# Nanobody variants against a Bacillota pyruvate kinase

The target was pyruvate kinase from Bacillota, possibly a single domain of it: MKKGIIDRFEGDIAVVEFEDKTHEDIPNEKLPPGVQEGDVLIIEKDSIKLDKKETKRLRDEIESLMDELFK

The starting nanobody, numbered sequentially like the target, was: QVQLQESGGGLVQPGGSLRLSCAASGFTFSGYWMSWVRQAPEKGLEWVSTINDGGSTTYYKDSVKGRFTVSRDNAKNTLYLQMNSLKPEDAAQYYCARLDNLSLWQLKGLEALRGQGTQVTVSS

In silico complex, binder last:
Amino acid sequence: MKKGIIDRFEGDIAVVEFEDKTHEDIPNEKLPPGVQEGDVLIIEKDSIKLDKKETKRLRDEIESLMDELFK
Amino acid sequence: QVQLQESGGGLVQPGGSLRLSCAASGFTFSGYWMSWVRQAPEKGLEWVSTINDGGSTTYYKDSVKGRFTVSRDNAKNTLYLQMNSLKPEDAAQYYCARLDNLSLWQLKGLEALRGQGTQVTVSS
Repeated sequence: MKKGIIDRFEGDIAVVEFEDKTHEDIPNEKLPPGVQEGDVLIIEKDSIKLDKKETKRLRDEIESLMDELFK
Repeated sequence: QVQLQESGGGLVQPGGSLRLSCAASGFTFSGYWMSWVRQAPEKGLEWVSTINDGGSTTYYKDSVKGRFTVSRDNAKNTLYLQMNSLKPEDAAQYYCARLDNLSLWQLKGLEALRGQGTQVTVSS
């Protein structure tokens, strides 16, 4: 089990970034319906699931970081 | 050499609209997240909005949500900020900024390069 973040979509694939900053192309058909760039995925042998809790945490952290970076 | 040139500012009445542009050159624009920041007289910088490198994910300061829309055209190396329902408190020098050292997993060491700015004035 590992976690990735959708960096972008290119045609029929999503480019997913992992914690070690490596990337992997995942076919859109293997992704949960309705995923977007910035969503956090839980990747297992037989499934890929949206981690809604971590997705929200990441979005909140980015907003907080932007407020701090530009002060 | 890296350059960011803001334009599109001006004088507008409360409730009015403006669209700011930021022309980027000297780097691969589509590879960077971009932000808009602003500075009112005698105030520090205030973050306004951020857009990811592909343009599909956007972030907004609460005070501008629903009124401002950030977008980008990577083919034209241009970042935009559509400002609607402008208020006197939105009056400021607006800067675009390129975010450096961004990692979605580790949000430390993040730095910003900004342009010279464009002035937005809101008065009746």

Every structure and outcome here reflects a prediction model's view of the interface, not a laboratory measurement.

1. The starting nanobody was the first template, or running best. Ser56→Tyr/Leu104→Gly replaced its hydrogen bond partner for target Glu37 and a leucine touching target Ile5. The predicted verdict for binding was little change, so the template stayed. Tyr56 rested against Glu37, Gly104's backbone hydrogen-bonded to target Glu17, and binder Trp105 and Gln106 reached target Leu58 and Lys21, respectively. Gains may have offset losses.

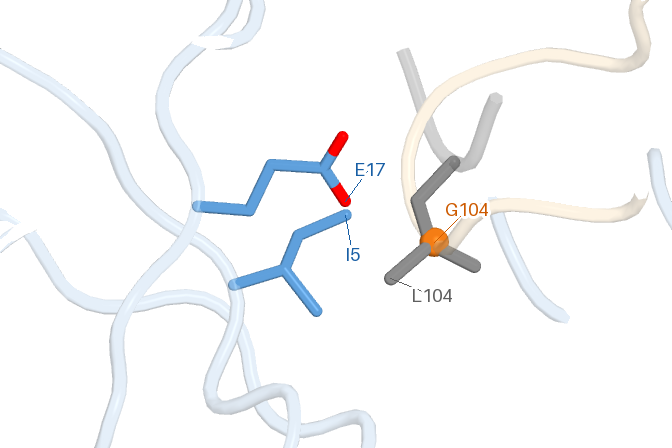
Leu104→Gly near target Ile5 and Glu17, with the old side chain gray, the new residue orange and target residues blue. Only one of the repeated predictions is pictured each time, with dashes for its possible hydrogen bonds; only those that persist from model to model count as bonds in the text.

2. Leu110→Phe/Ala112→Leu enlarged two residues in the binder's CDR3 loop, the first touching target Leu65 and Leu69, the second target Phe70. The predicted effect on binding was negative. No reliable arrangement of the complex emerged, perhaps because the added bulk crowded the target helix.

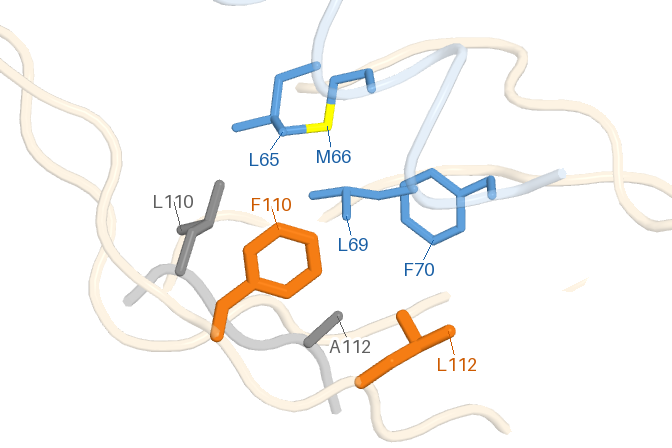
Leu110→Phe/Ala112→Leu beside target Leu65, Met66, Leu69 and Phe70.

3. Consider Leu99→Met/Leu107→Ile. Binder Leu99 had contacted target Met66 and Phe70, and Leu107 target Glu61, Ile62 and Leu65. The pair hurt predicted binding and left the nanobody's placement uncertain. Both replacements were hydrophobic, suggesting that shape mattered as well as greasiness.

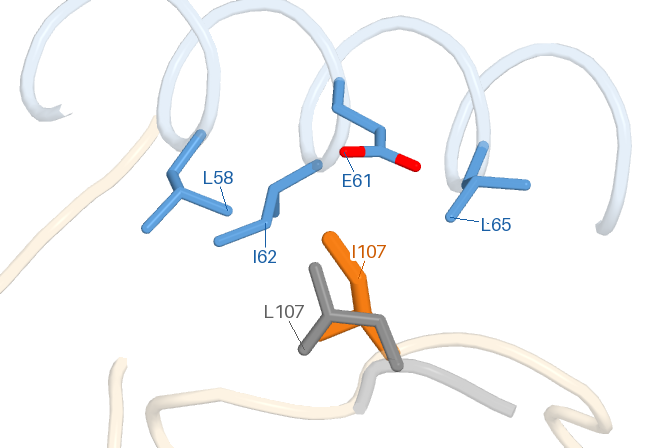
Leu107→Ile among target Leu58, Glu61, Ile62 and Leu65.

4. Tyr59→His/Trp105→Gly changed two binder aromatics. Tyr59 had lain against target Arg59, Ile62 and Glu63, while Trp105 covered target Lys3 to Ile5 and Glu17 to Glu19, hydrogen-bonding to Glu17's backbone. According to the model, the variant likely diminished binding. It could not be placed confidently, plausibly because so much aromatic surface was gone.

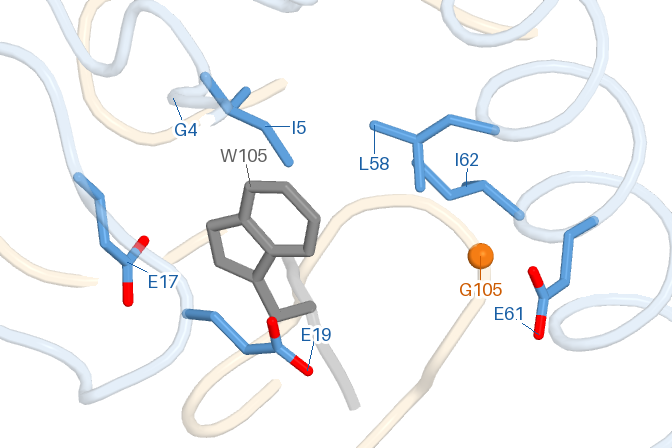
Trp105→Gly laid onto the template's pose, near target Gly4, Ile5, Glu17 and Glu19.

5. Tyr59→Thr/Leu107→Val shortened two binder residues that both touched target Ile62. The computed verdict for binding was impairment, with no dependable pose. These smaller side chains, which branch close to the backbone, may have fallen short of the helix.

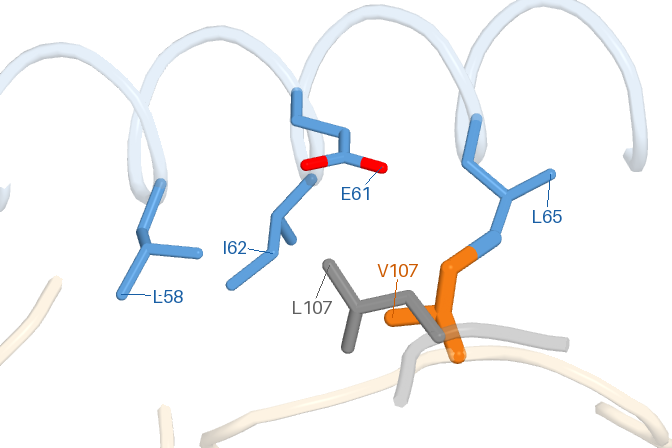
Leu107→Val facing target Leu58, Glu61, Ile62 and Leu65.

6. Ser35→Asp/Ser56→Thr replaced one serine against target Phe70 and another bonded to target Glu37. The modelled effect on binding was negative, and the interface was unresolved. Burying a charge beside a phenyl ring could have been costly, though neither replacement was tested alone.

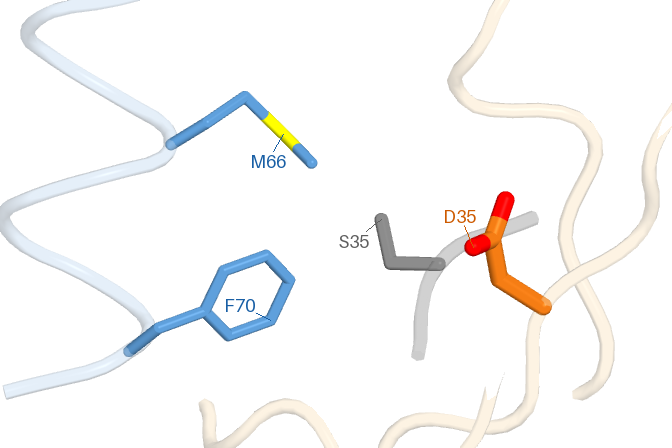
Ser35→Asp next to target Met66 and Phe70.

7. Next came Thr58→Trp/Glu111→Phe. Binder Thr58 had hydrogen-bonded through its backbone to target Arg59, while Glu111 only grazed target Leu69. The pair hurt predicted binding. Without a trustworthy structure, the contacts offered no explanation.

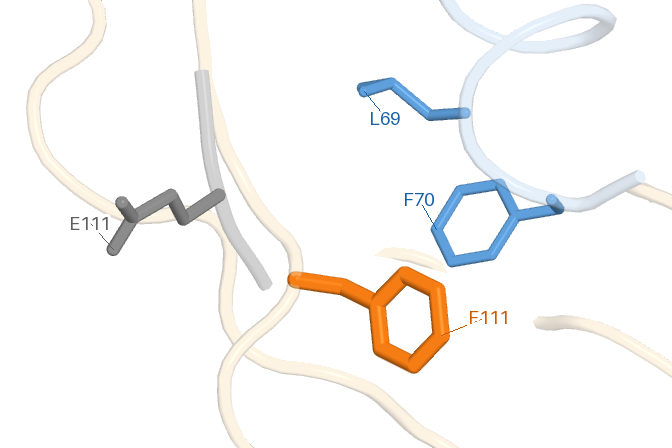
Glu111→Phe near target Leu69 and Phe70.

8. Tyr59→Ala/Leu110→Ile removed the ring lying on target Arg59, Ile62 and Glu63 and reshaped the side chain meeting target Leu65 and Leu69. The model indicated that this likely weakened binding, and it settled on no clear pose. Losing the ring was a plausible cause, but was not isolated.

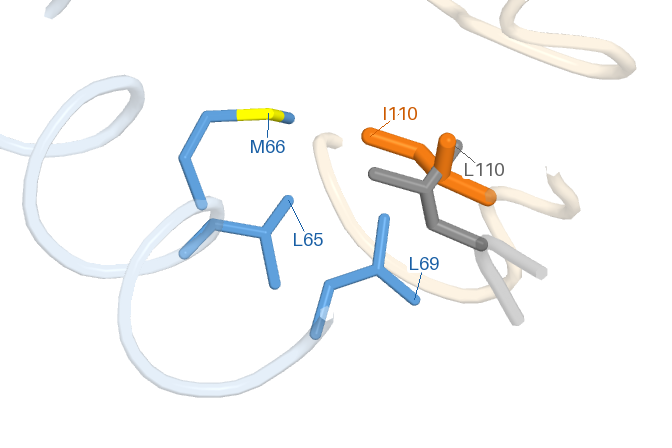
Leu110→Ile beside target Leu65, Met66 and Leu69.

9. Thr50→Tyr/Leu110→Lys altered the binder's contacts with target Met66 and with target Leu65 and Leu69, respectively. The predicted verdict was impaired binding, and the docking was uncertain. Either a bulky ring or a new charge could have suited this hydrophobic face poorly.

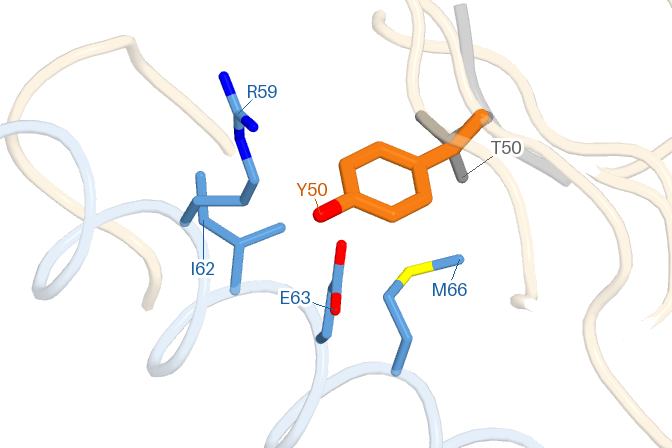
Thr50→Tyr facing target Arg59, Ile62, Glu63 and Met66.

10. Trp105→Phe alone changed the ring covering the target strands around Ile5 and Glu17. The predicted effect on binding was neutral, and the template kept tryptophan. Phe105 touched the same residues without the hydrogen bond to Glu17's backbone, suggesting that aromatic packing mattered more than that bond.

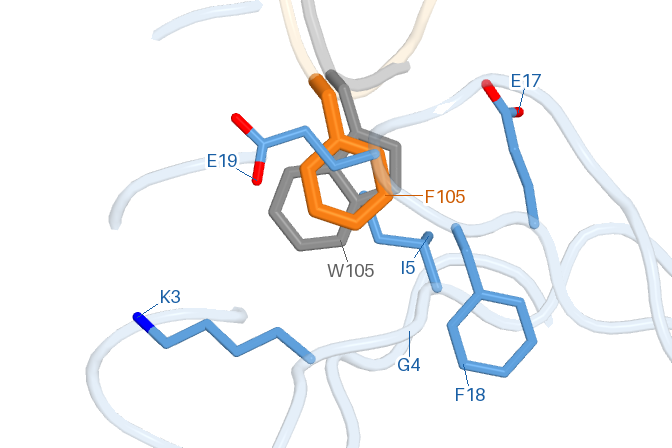
Trp105→Phe against target Lys3 to Ile5 and Glu17 to Glu19.

11. Take Ala97→Met/Glu111→Leu. Binder Ala97 had sat against target Phe70, with Glu111 just brushing target Leu69. The variant hurt modelled binding and gave no convincing complex. Methionine may have taken up space that Phe70 needed.

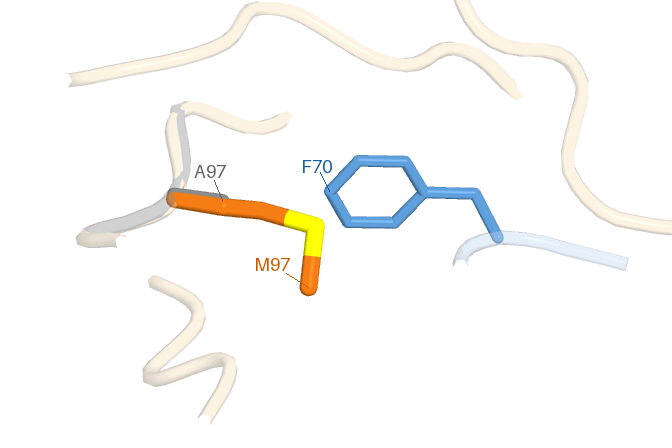
Ala97→Met laid onto the template's pose, beside target Phe70.

12. Thr58→Gln/Trp105→Asn replaced the backbone partner of target Arg59 and the ring over the target strands. By the model's account, binding likely diminished. The pose was doubtful, perhaps because a small, polar asparagine could not stand in for an aromatic ring.

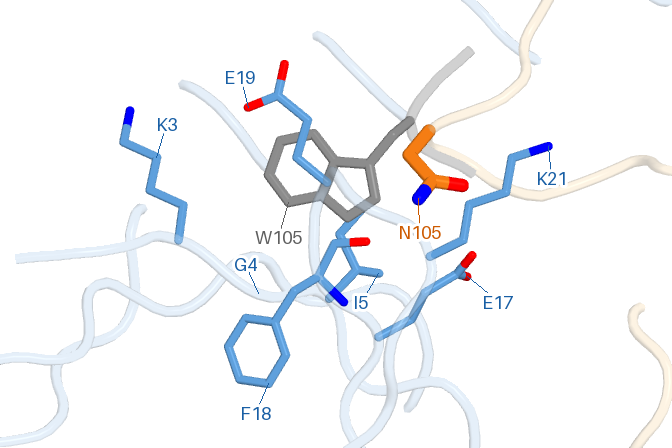
Trp105→Asn overlaid on the template's pose, near target Ile5, Glu17, Phe18 and Lys21.

13. Tyr59→Met/Trp105→Ala removed the binder's rings beside target Ile62 and Ile5, respectively. The computed verdict for binding was impairment, with no secure placement. As in variant 4, lost aromatic packing was a likely reason, though the two positions could not be separated.

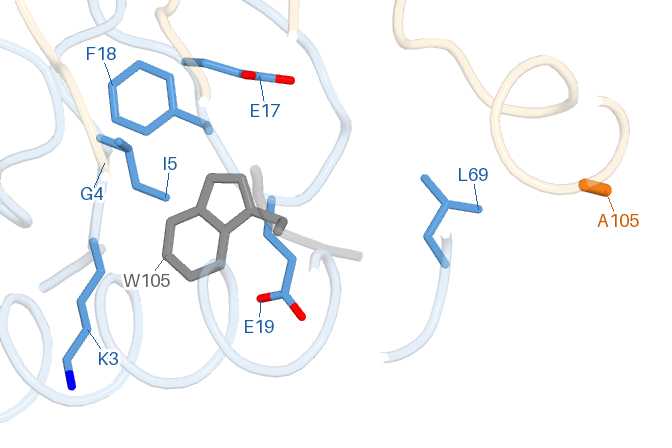
Trp105→Ala overlaid on the template's pose, near target Lys3 to Ile5 and Glu17 to Glu19.

14. Ser56→Gly/Thr57→Val replaced two CDR2 residues that hydrogen-bonded to target Glu37, Thr57 to its backbone. The predicted effect on binding was strongly positive, and this became the template. Val57 nestled against target Glu37 and Gly38, while Gly56 skimmed Asp7 and Glu37. Binder Asn52 switched its hydrogen bond from Glu37 to Asp7, and binder Lys65 gained a salt bridge to target Glu63. Glycine's flexibility and valine's nonpolar surface may together have let the loop seat better.

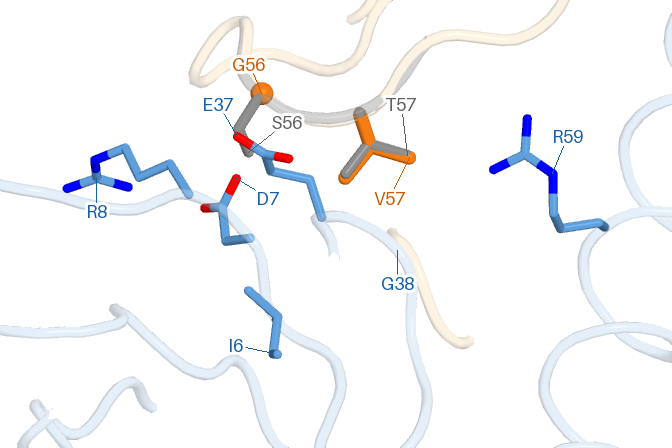
Ser56→Gly/Thr57→Val near target Asp7, Glu37 and Gly38, with the old binder laid onto the new pose.

15. Now for Trp33→Met/Leu110→Val. Binder Trp33 had touched target Ile62, and Leu110 target Leu65 and Leu69. The pair helped predicted binding and was carried forward. Met33 made no lasting contact, Val110 kept only Leu65, and binder Lys65 lost its salt bridge, so the contacts did not explain the gain.

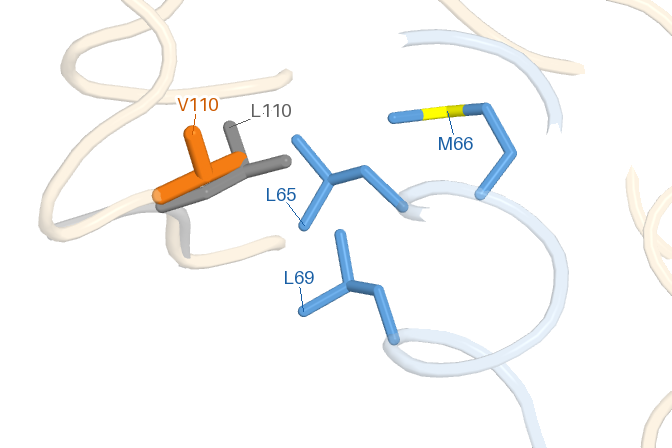
Leu110→Val beside target Leu65, Met66 and Leu69.

16. Leu107→Tyr/Val110→Ile enlarged two residues on target Leu65, the first also touching target Glu61 and Ile62. The model suggested little effect on binding, so the template stood. Tyr107 lost Ile62, Ile110 reached target Leu69, and binder Trp105 gained a hydrogen bond to the backbone of target Phe18. These shifts may have cancelled out.

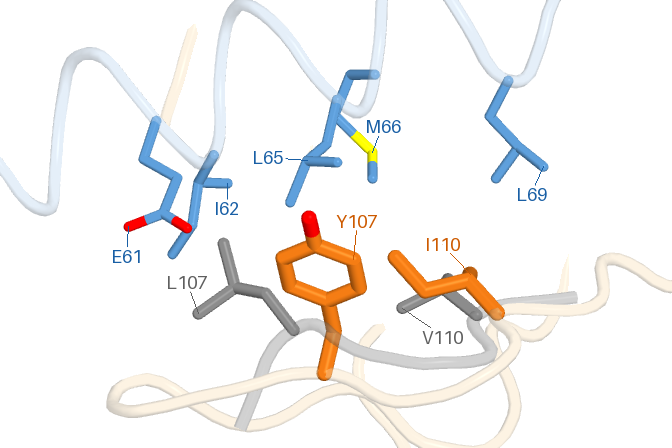
Leu107→Tyr/Val110→Ile along target Glu61, Ile62, Leu65 and Leu69.

17. Leu104→Phe alone replaced a side chain resting on target Ile5. The predicted verdict for binding was improvement, making this the template. Phe104 kept Ile5 and added target Leu58 and Ile62, while binder Trp105 lost contact with Leu58 and its bond to target Glu17's backbone. The new ring probably helped by spanning strand and helix.

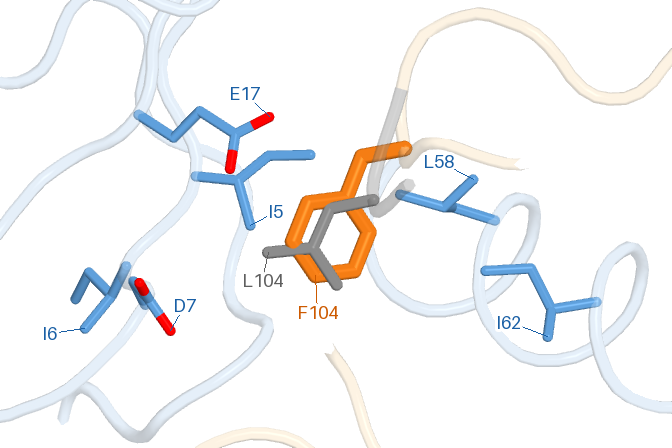
Leu104→Phe among target Ile5, Glu17, Leu58 and Ile62.

18. Tyr59→Phe/Phe104→His changed the ring on target Arg59, Ile62 and Glu63 and the one on target Ile5, Leu58 and Ile62. The modelled effect on binding was negative, and neither replacement was kept. Phe59 retained its partners, but His104 lost Ile62 and binder Val57 lost a contact with target Asp7. The more polar histidine may have suited this patch less well, though the missing tyrosine hydroxyl could also have mattered.

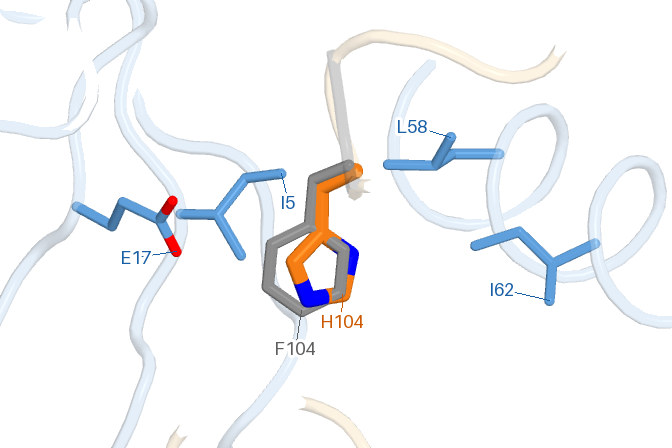
Phe104→His among target Ile5, Glu17, Leu58 and Ile62.

19. Consider Met33→Trp/Lys108→Ser, at two binder positions without a persistent target contact. The pair helped predicted binding and became the template. The restored Trp33 met target Ile62, binder Phe104 gained target Glu17, and Ser108 found no regular partner. Renewed packing may have contributed, but variant 15 had improved while losing this tryptophan, so the credit remained unclear.

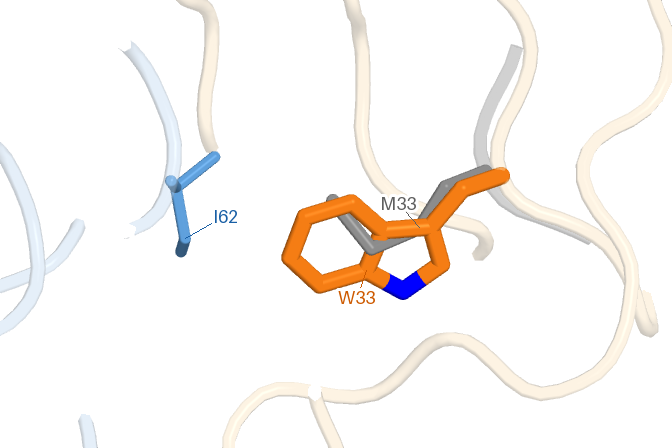
Met33→Trp beside target Ile62.

Variant 19 was the best overall, with a confidently modelled interface and far better predicted binding than the start. It carried Ser56→Gly/Thr57→Val/Leu104→Phe/Lys108→Ser/Leu110→Val: QVQLQESGGGLVQPGGSLRLSCAASGFTFSGYWMSWVRQAPEKGLEWVSTINDGGGVTYYKDSVKGRFTVSRDNAKNTLYLQMNSLKPEDAAQYYCARLDNLSFWQLSGVEALRGQGTQVTVSS

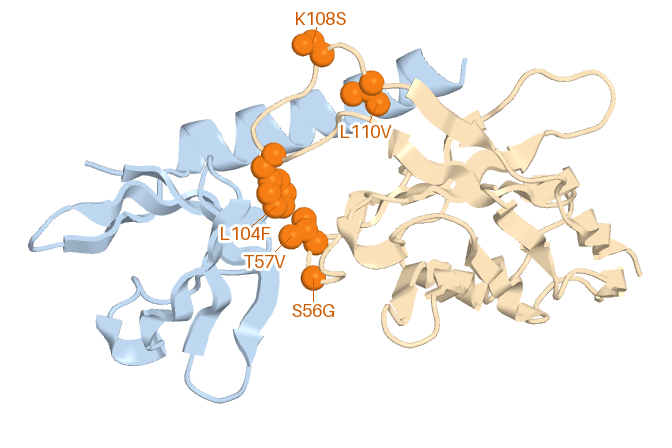
The final complex, with the target pale blue, the binder pale orange and side chains that differ from the start as orange spheres.

The predictions favored a largely hydrophobic cradle for the target helix. Binder Ser35, Val37, Trp47, Ala97, Leu99 and Ala112 surrounded target Phe70, and binder Thr50 met target Met66. Binder Trp33, Tyr59, Leu107 and Val110 covered the target from Arg59 to Leu65, while binder Lys61 formed a salt bridge with target Asp67.

On the target strands, the predictions favored phenylalanine at binder position 104, tryptophan or phenylalanine at 105, and the flexible, nonpolar Gly56 and Val57 pair beside target Glu37. They argued against extra bulk at binder positions 50, 97 and 112, charge at 35 and 110, small side chains at 105, and replacing Tyr59. All of those cautions came from paired replacements, so each remains tentative.